Side-chain changes in an antibody Fv modelled against a Bacillus peptidase

The site posed a mixed chemical problem: its helices and a short loop presented aliphatic side chains, exposed backbone groups and charges of both signs close together. A binder had to cover the nonpolar surface without stranding polar groups away from water. The target was a putative M23/M37 family peptidase from Bacillus, possibly a single domain of it.

Target sequence: MLLIIDEVLNTTNKRLAQIDEILLMNTNSTLKLIDMQIKLLNDVEEQTEDKQLLEQINKQIERLKNNRVLLVLVTKYIVKNELSVQEKRVITDIFKRD

Starting Fv: VH: QVQLQQSGAELVRPGTSVKISCKASGYTSDDLNFGWVKQRPGHGLEWIGDIRRRYGITNYNEKFKGKATLTADTSSSTAYMQLSSLTSEDSAVYFCATTKDGNSYWGQGTTLTVSS VL: DIQMTQSSSSFSVSLGDRTTITCKASEDVQDSVAWFQQKPGNAPRLLISGASKLQTGVPSRFSGSGSGKDYTLSITSLQTEDVATYYCQQYFHVIETFGGGTKLEIK

The predicted pose of the binder on its target:
Amino acid sequence: MLLIIDEVLNTTNKRLAQIDEILLMNTNSTLKLIDMQIKLLNDVEEQTEDKQLLEQINKQIERLKNNRVLLVLVTKYIVKNELSVQEKRVITDIFKRD
Amino acid sequence: QVQLQQSGAELVRPGTSVKISCKASGYTSDDLNFGWVKQRPGHGLEWIGDIRRRYGITNYNEKFKGKATLTADTSSSTAYMQLSSLTSEDSAVYFCATTKDGNSYWGQGTTLTVSS
Amino acid sequence: DIQMTQSSSSFSVSLGDRTTITCKASEDVQDSVAWFQQKPGNAPRLLISGASKLQTGVPSRFSGSGSGKDYTLSITSLQTEDVATYYCQQYFHVIETFGGGTKLEIK
């Protein structure tokens, strides 16, 4: 059992249902914001020649993509109480990079 | 092993409502997610939505909001789907399904015929 | 909503041959892809989950691959019992979607 999975499982109670509804509404808005931020960074990347800035942009895009994946999977786990073994590994792999 | 048993075929008139049931048996499980899938003859599978039985939290395909209402019995392993304002477009086979421990379990399907 | 596109609605393949069925997602679904087999009059049967994990009891001639937006189901040494419609599904998001299906026929 992965450590992140154990942490999420320890939060099971009736209050999770109330948090689930709020989280789902906020998740949709946050995903749209992340997608807009990635699009803007991609546009800047296509228009700049500064190698140091390009490297920083690519790192930020990777962080945003990882945060997006984490938000989707954690929200799904809270809302549906279900993630596959493969999906749990995706979560732990993201945390290991940090 | 989870087994899903759906209610029987329905023949109904346009403009009415129908309620299809899906009962789980087998493994002792406190909290199943019941998914619902529509399949018209000669068409593919459409995900309608799901419901988390214990808490009643629902998720709907936007196409089926207002058409389908998912409920569950908190004291049993039974989920329900009500379809309202029926038209000929609602004639289909409806499946319930759940995932447990990486396995997928499906009901036998419920045929709904909406006939004028 | 994430669209799952199966570009071919049907294939005709000879017994014993290899075939592949493709599925394209409108966004990266992080390998949260399932493949189902459905025969007329029956419920769908799960073959593959996690893009590549073969389910218990499914013959080893079935395999899945892909990543990101592009996923495939492969069937080697086609058998008569493999005549069916095959669907991909993403379950990465809370709102799940199926592909349109690919019917596999014997020449």

Nothing was measured experimentally; all structures and binding effects were computational predictions. Binder residues are marked VH or VL and numbered sequentially along each chain, rather than by an antibody scheme; unmarked residues belong to the target. Each step was compared with the parent sequence, the best design up to that point.

Step 1. VL Y91F and VL V94T were made together. VL Y91 had packed against E87 and VL V94 against K76 and K80, and their backbones had hydrogen-bonded to K76 and K80, respectively. In silico, affinity declined sharply. No reliable complex was obtained, so the cause could not be traced to either change.

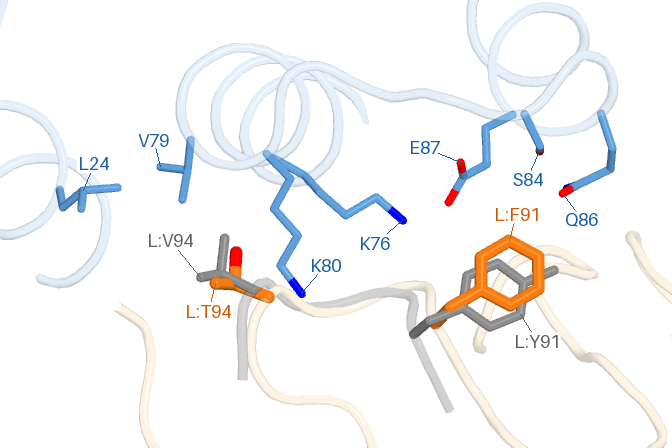
VL V94T and VL Y91F with target K76, K80 and E87; in close-ups, old side chains are gray, new ones orange and target residues blue. Each close-up shows one of several predicted models, with close polar atoms joined by dashes; the discussion ignores those that don't recur across predictions.

Step 2. VH T28I, VL Q30H and VL Y91D were combined. VH T28 had no stable contact, VL Q30 lay against V69 with a backbone hydrogen bond to Q86, and VL Y91 touched K76 and E87. The predicted effect on binding was neutral, and the parent sequence was retained. VL H30 kept the glutamine's contacts. VL D91 formed a salt bridge with K76 but sat near the similarly charged E87, so attraction and repulsion may have cancelled.

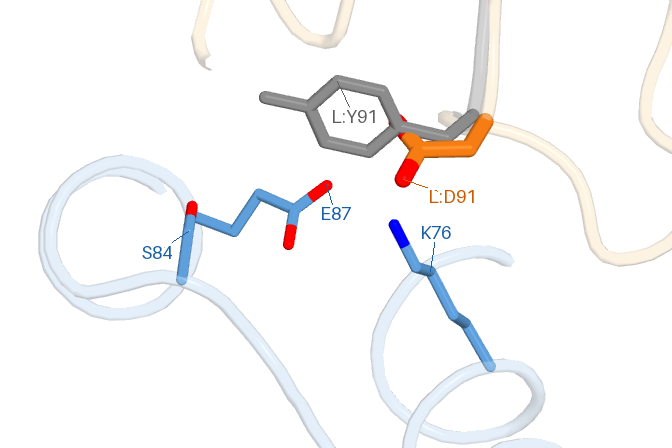
VL Y91D with target K76, S84 and E87.

Step 3. VH D101N, at a position without steady contact, accompanied VL Q30H and VL Y91R, at the positions facing V69 and Q86, and K76 and E87. The variant was predicted to bind more loosely. VH N101 only grazed E82, and VL R91 kept the backbone bond to K76 without pairing with E87. Hydrogen bonds from VL residue 30 to Q86, VL F92 to K76 and VH N33 to K80 disappeared, which may explain the decline.

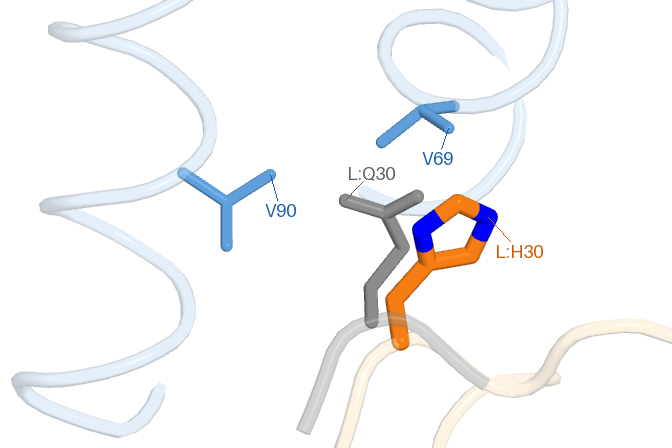
VL Q30H with target V69 and V90.

Step 4. VH D50N, VH Y55W and VL E27S were introduced. VH D50 and VL E27 had formed salt bridges with K80 and R68, respectively, while VH Y55 had brushed N13 and A17. With these changes in place, modelled binding was much weaker, and no dependable pose emerged. Removing the acidic partners of both basic residues was a plausible cause.

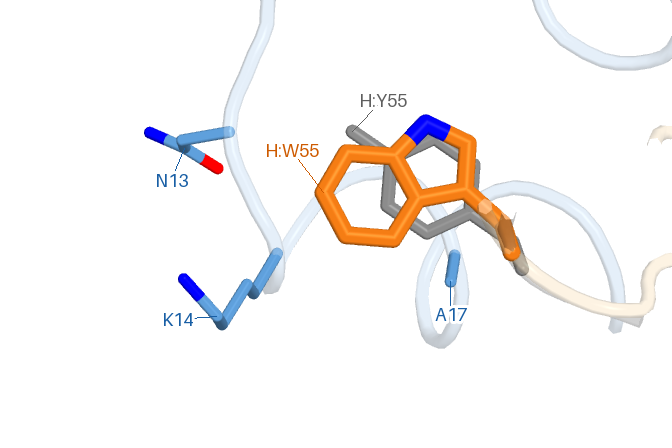
VH Y55W, overlaid on the earlier design's pose, with target N13, K14 and A17.

Step 5. VH D50L replaced the aspartate paired with K80, and VL Y91F removed the hydroxyl from the ring beside E87. The pair severely hurt predicted binding and left the pose uncertain. Leucine could not balance the lysine's charge, but VL Y91F had also been present in step 1, so either change might have been responsible.

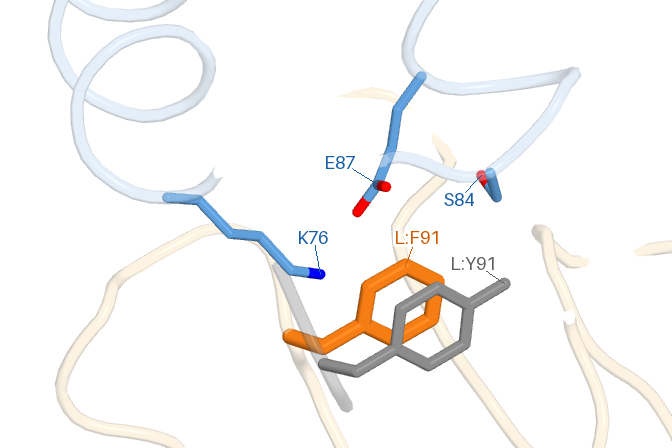
VL Y91F with target K76, S84 and E87.

Step 6. VH D50Y again altered the partner of K80, alongside VL G50D, marginally in contact with Q86, and VL F92L, whose ring had covered V69, V72 and L73. The parent sequence was predicted to remain by far the better binder. VH Y50 touched K80 without a salt bridge, and VL L92 lost both V69 and the backbone bond to K76. These losses apparently outweighed the new contacts of VL D50 with S84 and Q86.

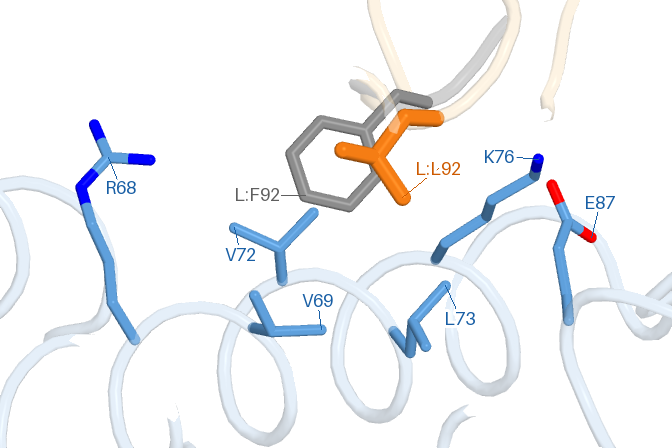
VL F92L with target V69, V72, L73 and K76.

Step 7. VH D50H and VL F92E changed the same K80 partner and the same ring over the aliphatic patch. Computed affinity fell steeply, and the Fv could not be placed with confidence. Histidine was probably a poor substitute for an acid beside lysine, and a carboxylate would be costly to bury against valine and leucine.

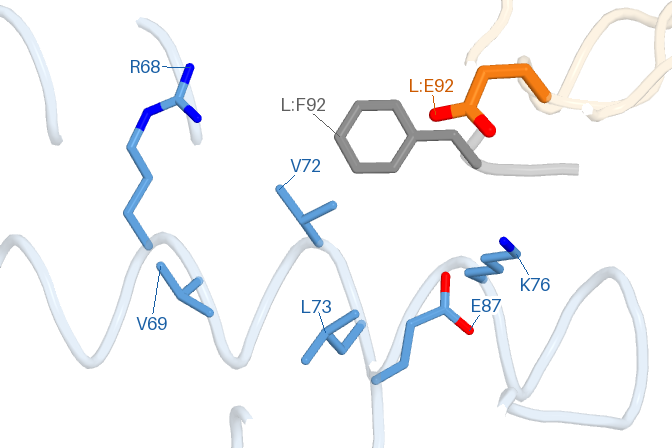
VL F92E with target V69, V72, L73 and K76.

Step 8. VL Y91D, beside K76 and E87, was paired with VL H93S, where histidine had rested on V72. The predicted effect on binding was negative. VL D91 again bridged to K76 near E87, while VL S93 scarcely reached V72 and the backbone bond from VL F92 to K76 was lost. Since VL D91 had been tolerated in step 2, the smaller side chain at VL 93 was the likelier cause.

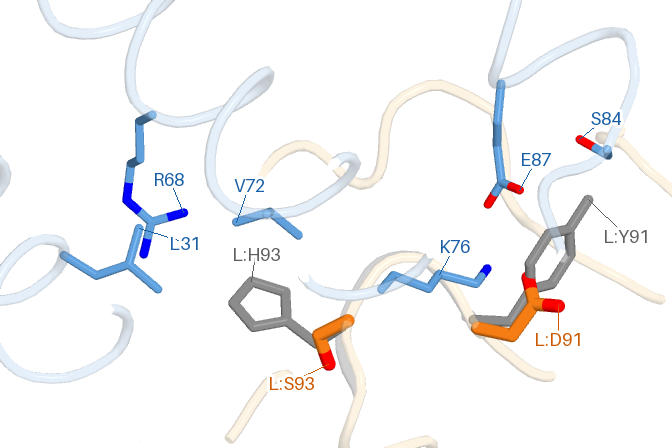
VL Y91D and VL H93S with target V72, K76 and E87.

Step 9. VH G102D added a side chain where there had been no stable contact, and VL H93F replaced the ring on V72. The variant was predicted to bind more tightly and became the parent sequence. VH D102 packed against S84 and V85 and hydrogen-bonded to the V85 backbone, while VL F93 stayed on V72. Both the new polar anchor and the more hydrophobic ring could have contributed, despite loss of the VH N33 bond to K80.

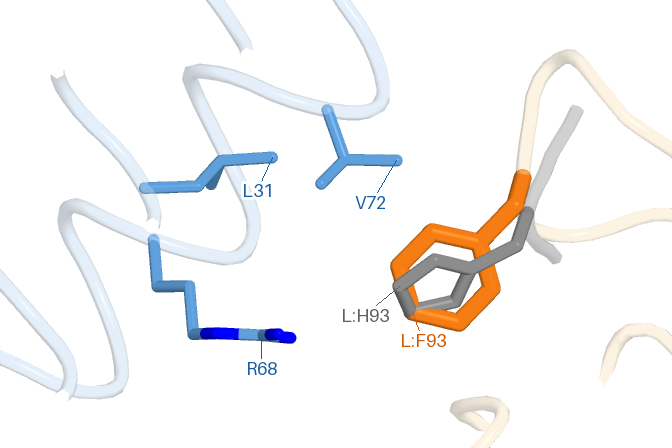
VL H93F with target L31, R68 and V72.

Step 10. VH D102E lengthened the acid at S84 and V85, and VL S32R replaced a serine hydrogen-bonded to Q86 and E87. With both in place, predicted binding was far weaker, and no credible pose was found. The longer side chains may not have fitted where short ones made close hydrogen bonds, even though arginine complemented E87 in charge.

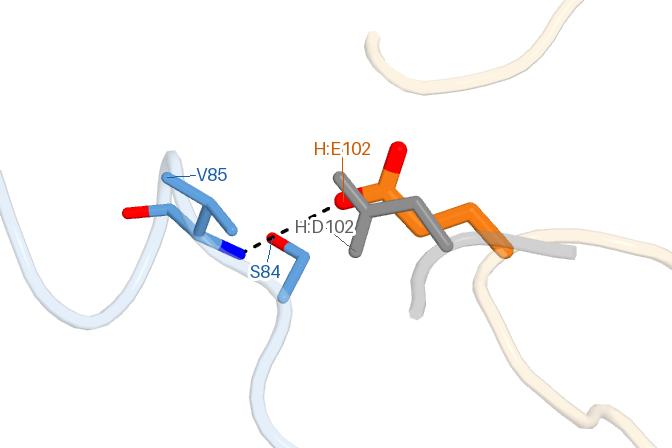
VH D102E with target S84 and V85.

Step 11. VH Y55M replaced a ring now lying against L16, and VL F92P replaced the ring on V69, V72 and L73. The combination greatly hurt modelled binding. VH M55 barely reached L16, and VL P92 only skimmed V72 and K76, without the backbone bond to K76. New contacts elsewhere, at D20, V79 and N81, apparently could not make up for the lost nonpolar packing.

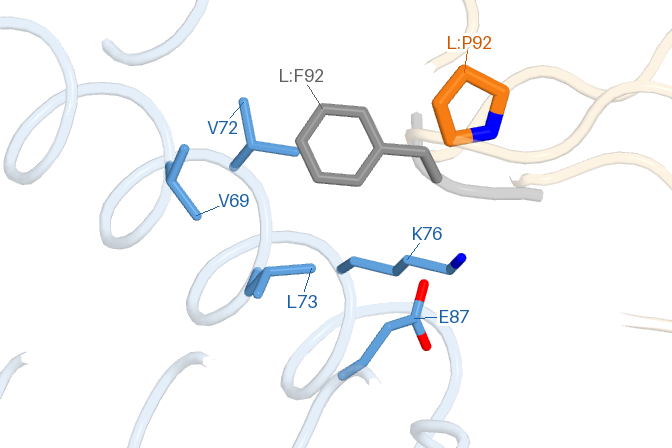
VL F92P with target V69, V72, L73 and K76.

Step 12. VH G56S, VL Q30Y and VL Q55A were tested. VH G56 had grazed A17, VL Q30 had contacted V69 and Q86, and VL Q55 had no regular partner. The variant was predicted to match the parent sequence and was not adopted. VH S56 and VL A55 made no lasting contact. VL Y30 reproduced the glutamine's interactions, perhaps because the bond to Q86 came from the backbone.

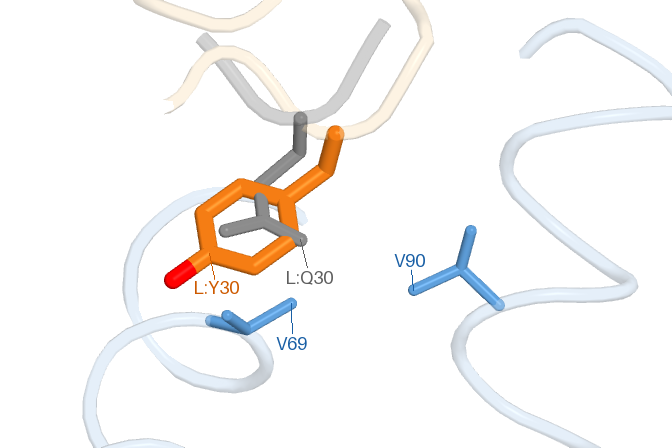
VL Q30Y with target V69 and V90.

Step 13. VH K100R, at a position without persistent contact, was combined with VL Q30H, next to V69 and Q86. In silico, affinity was on par with that of the parent sequence, which was kept. VH R100 did not engage the target and VL H30 preserved the existing contacts, again suggesting a tolerant position at VL 30.

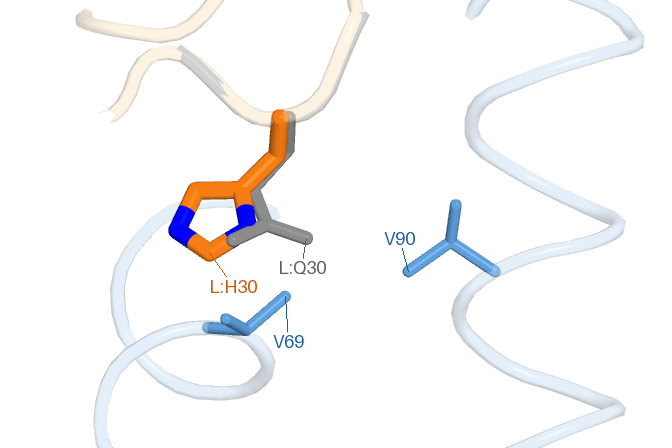
VL Q30H with target V69 and V90.

Step 14. VH S29D, VH I57A and VL Y91R were made together. VH S29 had no steady contact, VH I57 lay against D20 and V79, and VL Y91 touched K76 and E87. The predicted effect was positive, and all were carried forward. VH D29 stayed out of contact, VH A57 packed on A17, and VL R91 retained only the backbone bond to K76. The contacts did not explain the gain, and VL Y91R had been part of a decline in step 3, so it could not be credited alone.

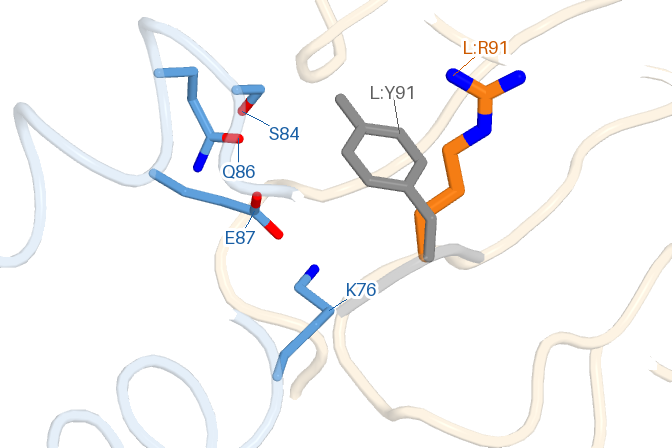
VL Y91R with target K76, S84, Q86 and E87.

Step 15. VH R54A and VL D31K replaced residues in slight contact with N13 and Q86, respectively. Binding was predicted to be tighter, and this variant became the parent sequence. VH A54 remained peripheral, whereas VL K31 packed against Q86, and VL E27 no longer sat near the like charge of D35. The added packing and reduced repulsion may have outweighed loss of the VL F92 backbone bond to K76.

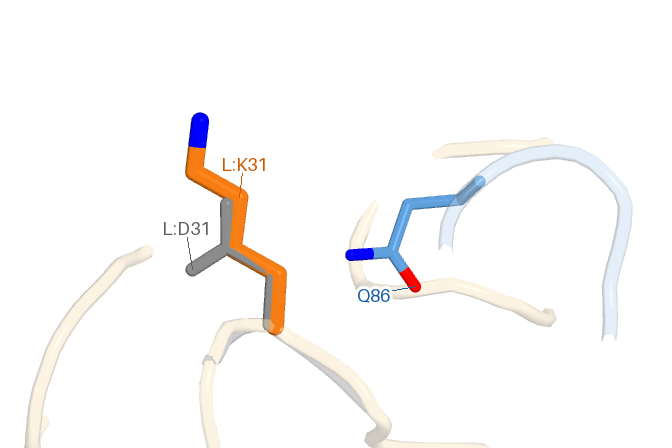
VL D31K with target Q86.

Step 16. VH R52Y replaced an arginine that hydrogen-bonded to the backbone of I78 and V79 and lay against N81; VL F93W enlarged the ring on V72. Modelled binding became much weaker. VL W93 reached L24, T27 and T75 as well as V72, but VH Y52 engaged only N81, and VL Q30 lost its bond to Q86. Broader packing apparently did not compensate for losing the arginine's bonds at the helix end.

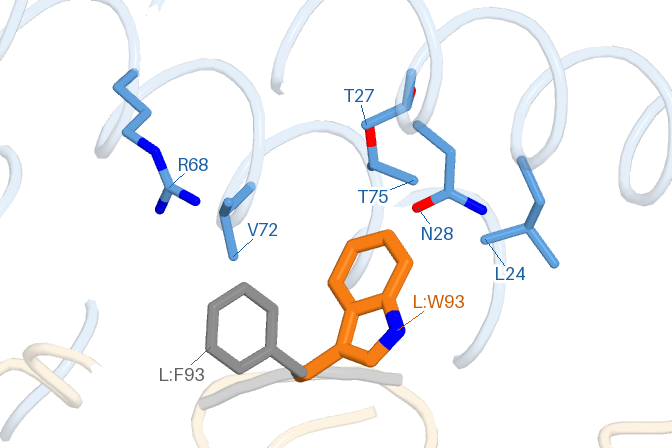
VL F93W with target L24, T27, V72 and T75.

Step 17. VL F93Q changed the ring on V72, and VL E96W replaced a glutamate that formed a salt bridge with K80 while lying near E82. The changes greatly hurt predicted binding. VL Q93 hardly touched V72, VL W96 packed on K80 and E82, and contacts with V79, V85 and Q86 were lost elsewhere. Any relief of repulsion at E82 was probably small beside the lost salt bridge and nonpolar contact.

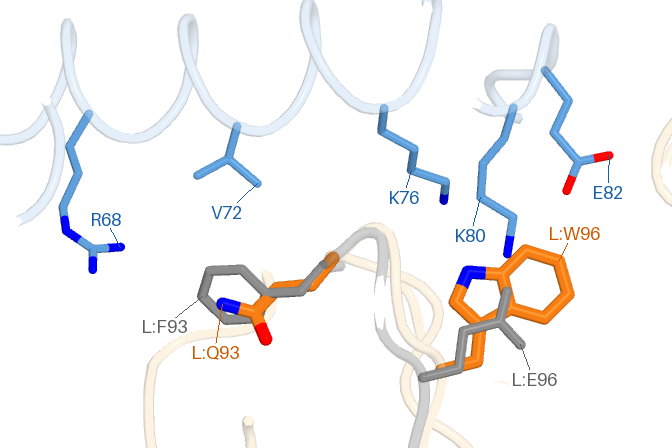
VL E96W and VL F93Q with target V72, K76, K80 and E82.

The best design was that of step 15, carrying VH S29D, VH R54A, VH I57A, VH G102D, VL D31K, VL Y91R and VL H93F. It had a confidently modelled interface and was predicted to bind far better than the starting Fv.

Final Fv: VH: QVQLQQSGAELVRPGTSVKISCKASGYTDDDLNFGWVKQRPGHGLEWIGDIRRAYGATNYNEKFKGKATLTADTSSSTAYMQLSSLTSEDSAVYFCATTKDDNSYWGQGTTLTVSS VL: DIQMTQSSSSFSVSLGDRTTITCKASEDVQKSVAWFQQKPGNAPRLLISGASKLQTGVPSRFSGSGSGKDYTLSITSLQTEDVATYYCQQRFFVIETFGGGTKLEIK

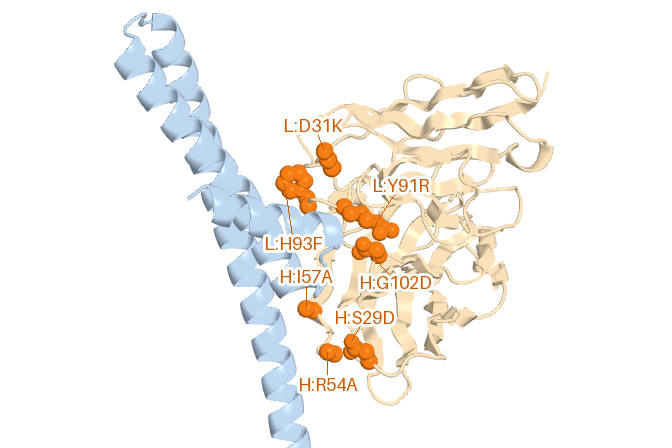
The final complex, with the target pale blue, the binder pale orange and side chains that differ from the start as orange spheres.

Because changes were always tested in groups, preferences at single positions remained inferences. The predictions favored acids at VH 50 and VL 96 to pair with K80, and arginine at VH 52 to bond to the backbone of I78 and V79. They favored phenylalanines at VL 92 and VL 93 over the V69, V72 and L73 patch, and short polar side chains at VH 102 and VL 32 for V85 and E87. At the edges, the best design kept VL E27 opposite R68 and VH Y55 along N13 to D20, and placed VL K31 against Q86. VL 30 accepted several side chains, while the result at VL 91 depended on the accompanying changes. The predictions argued against removing either acid from K80, replacing VH R52, putting smaller or polar residues on the aliphatic patch, and lengthening VH D102 and VL S32 together.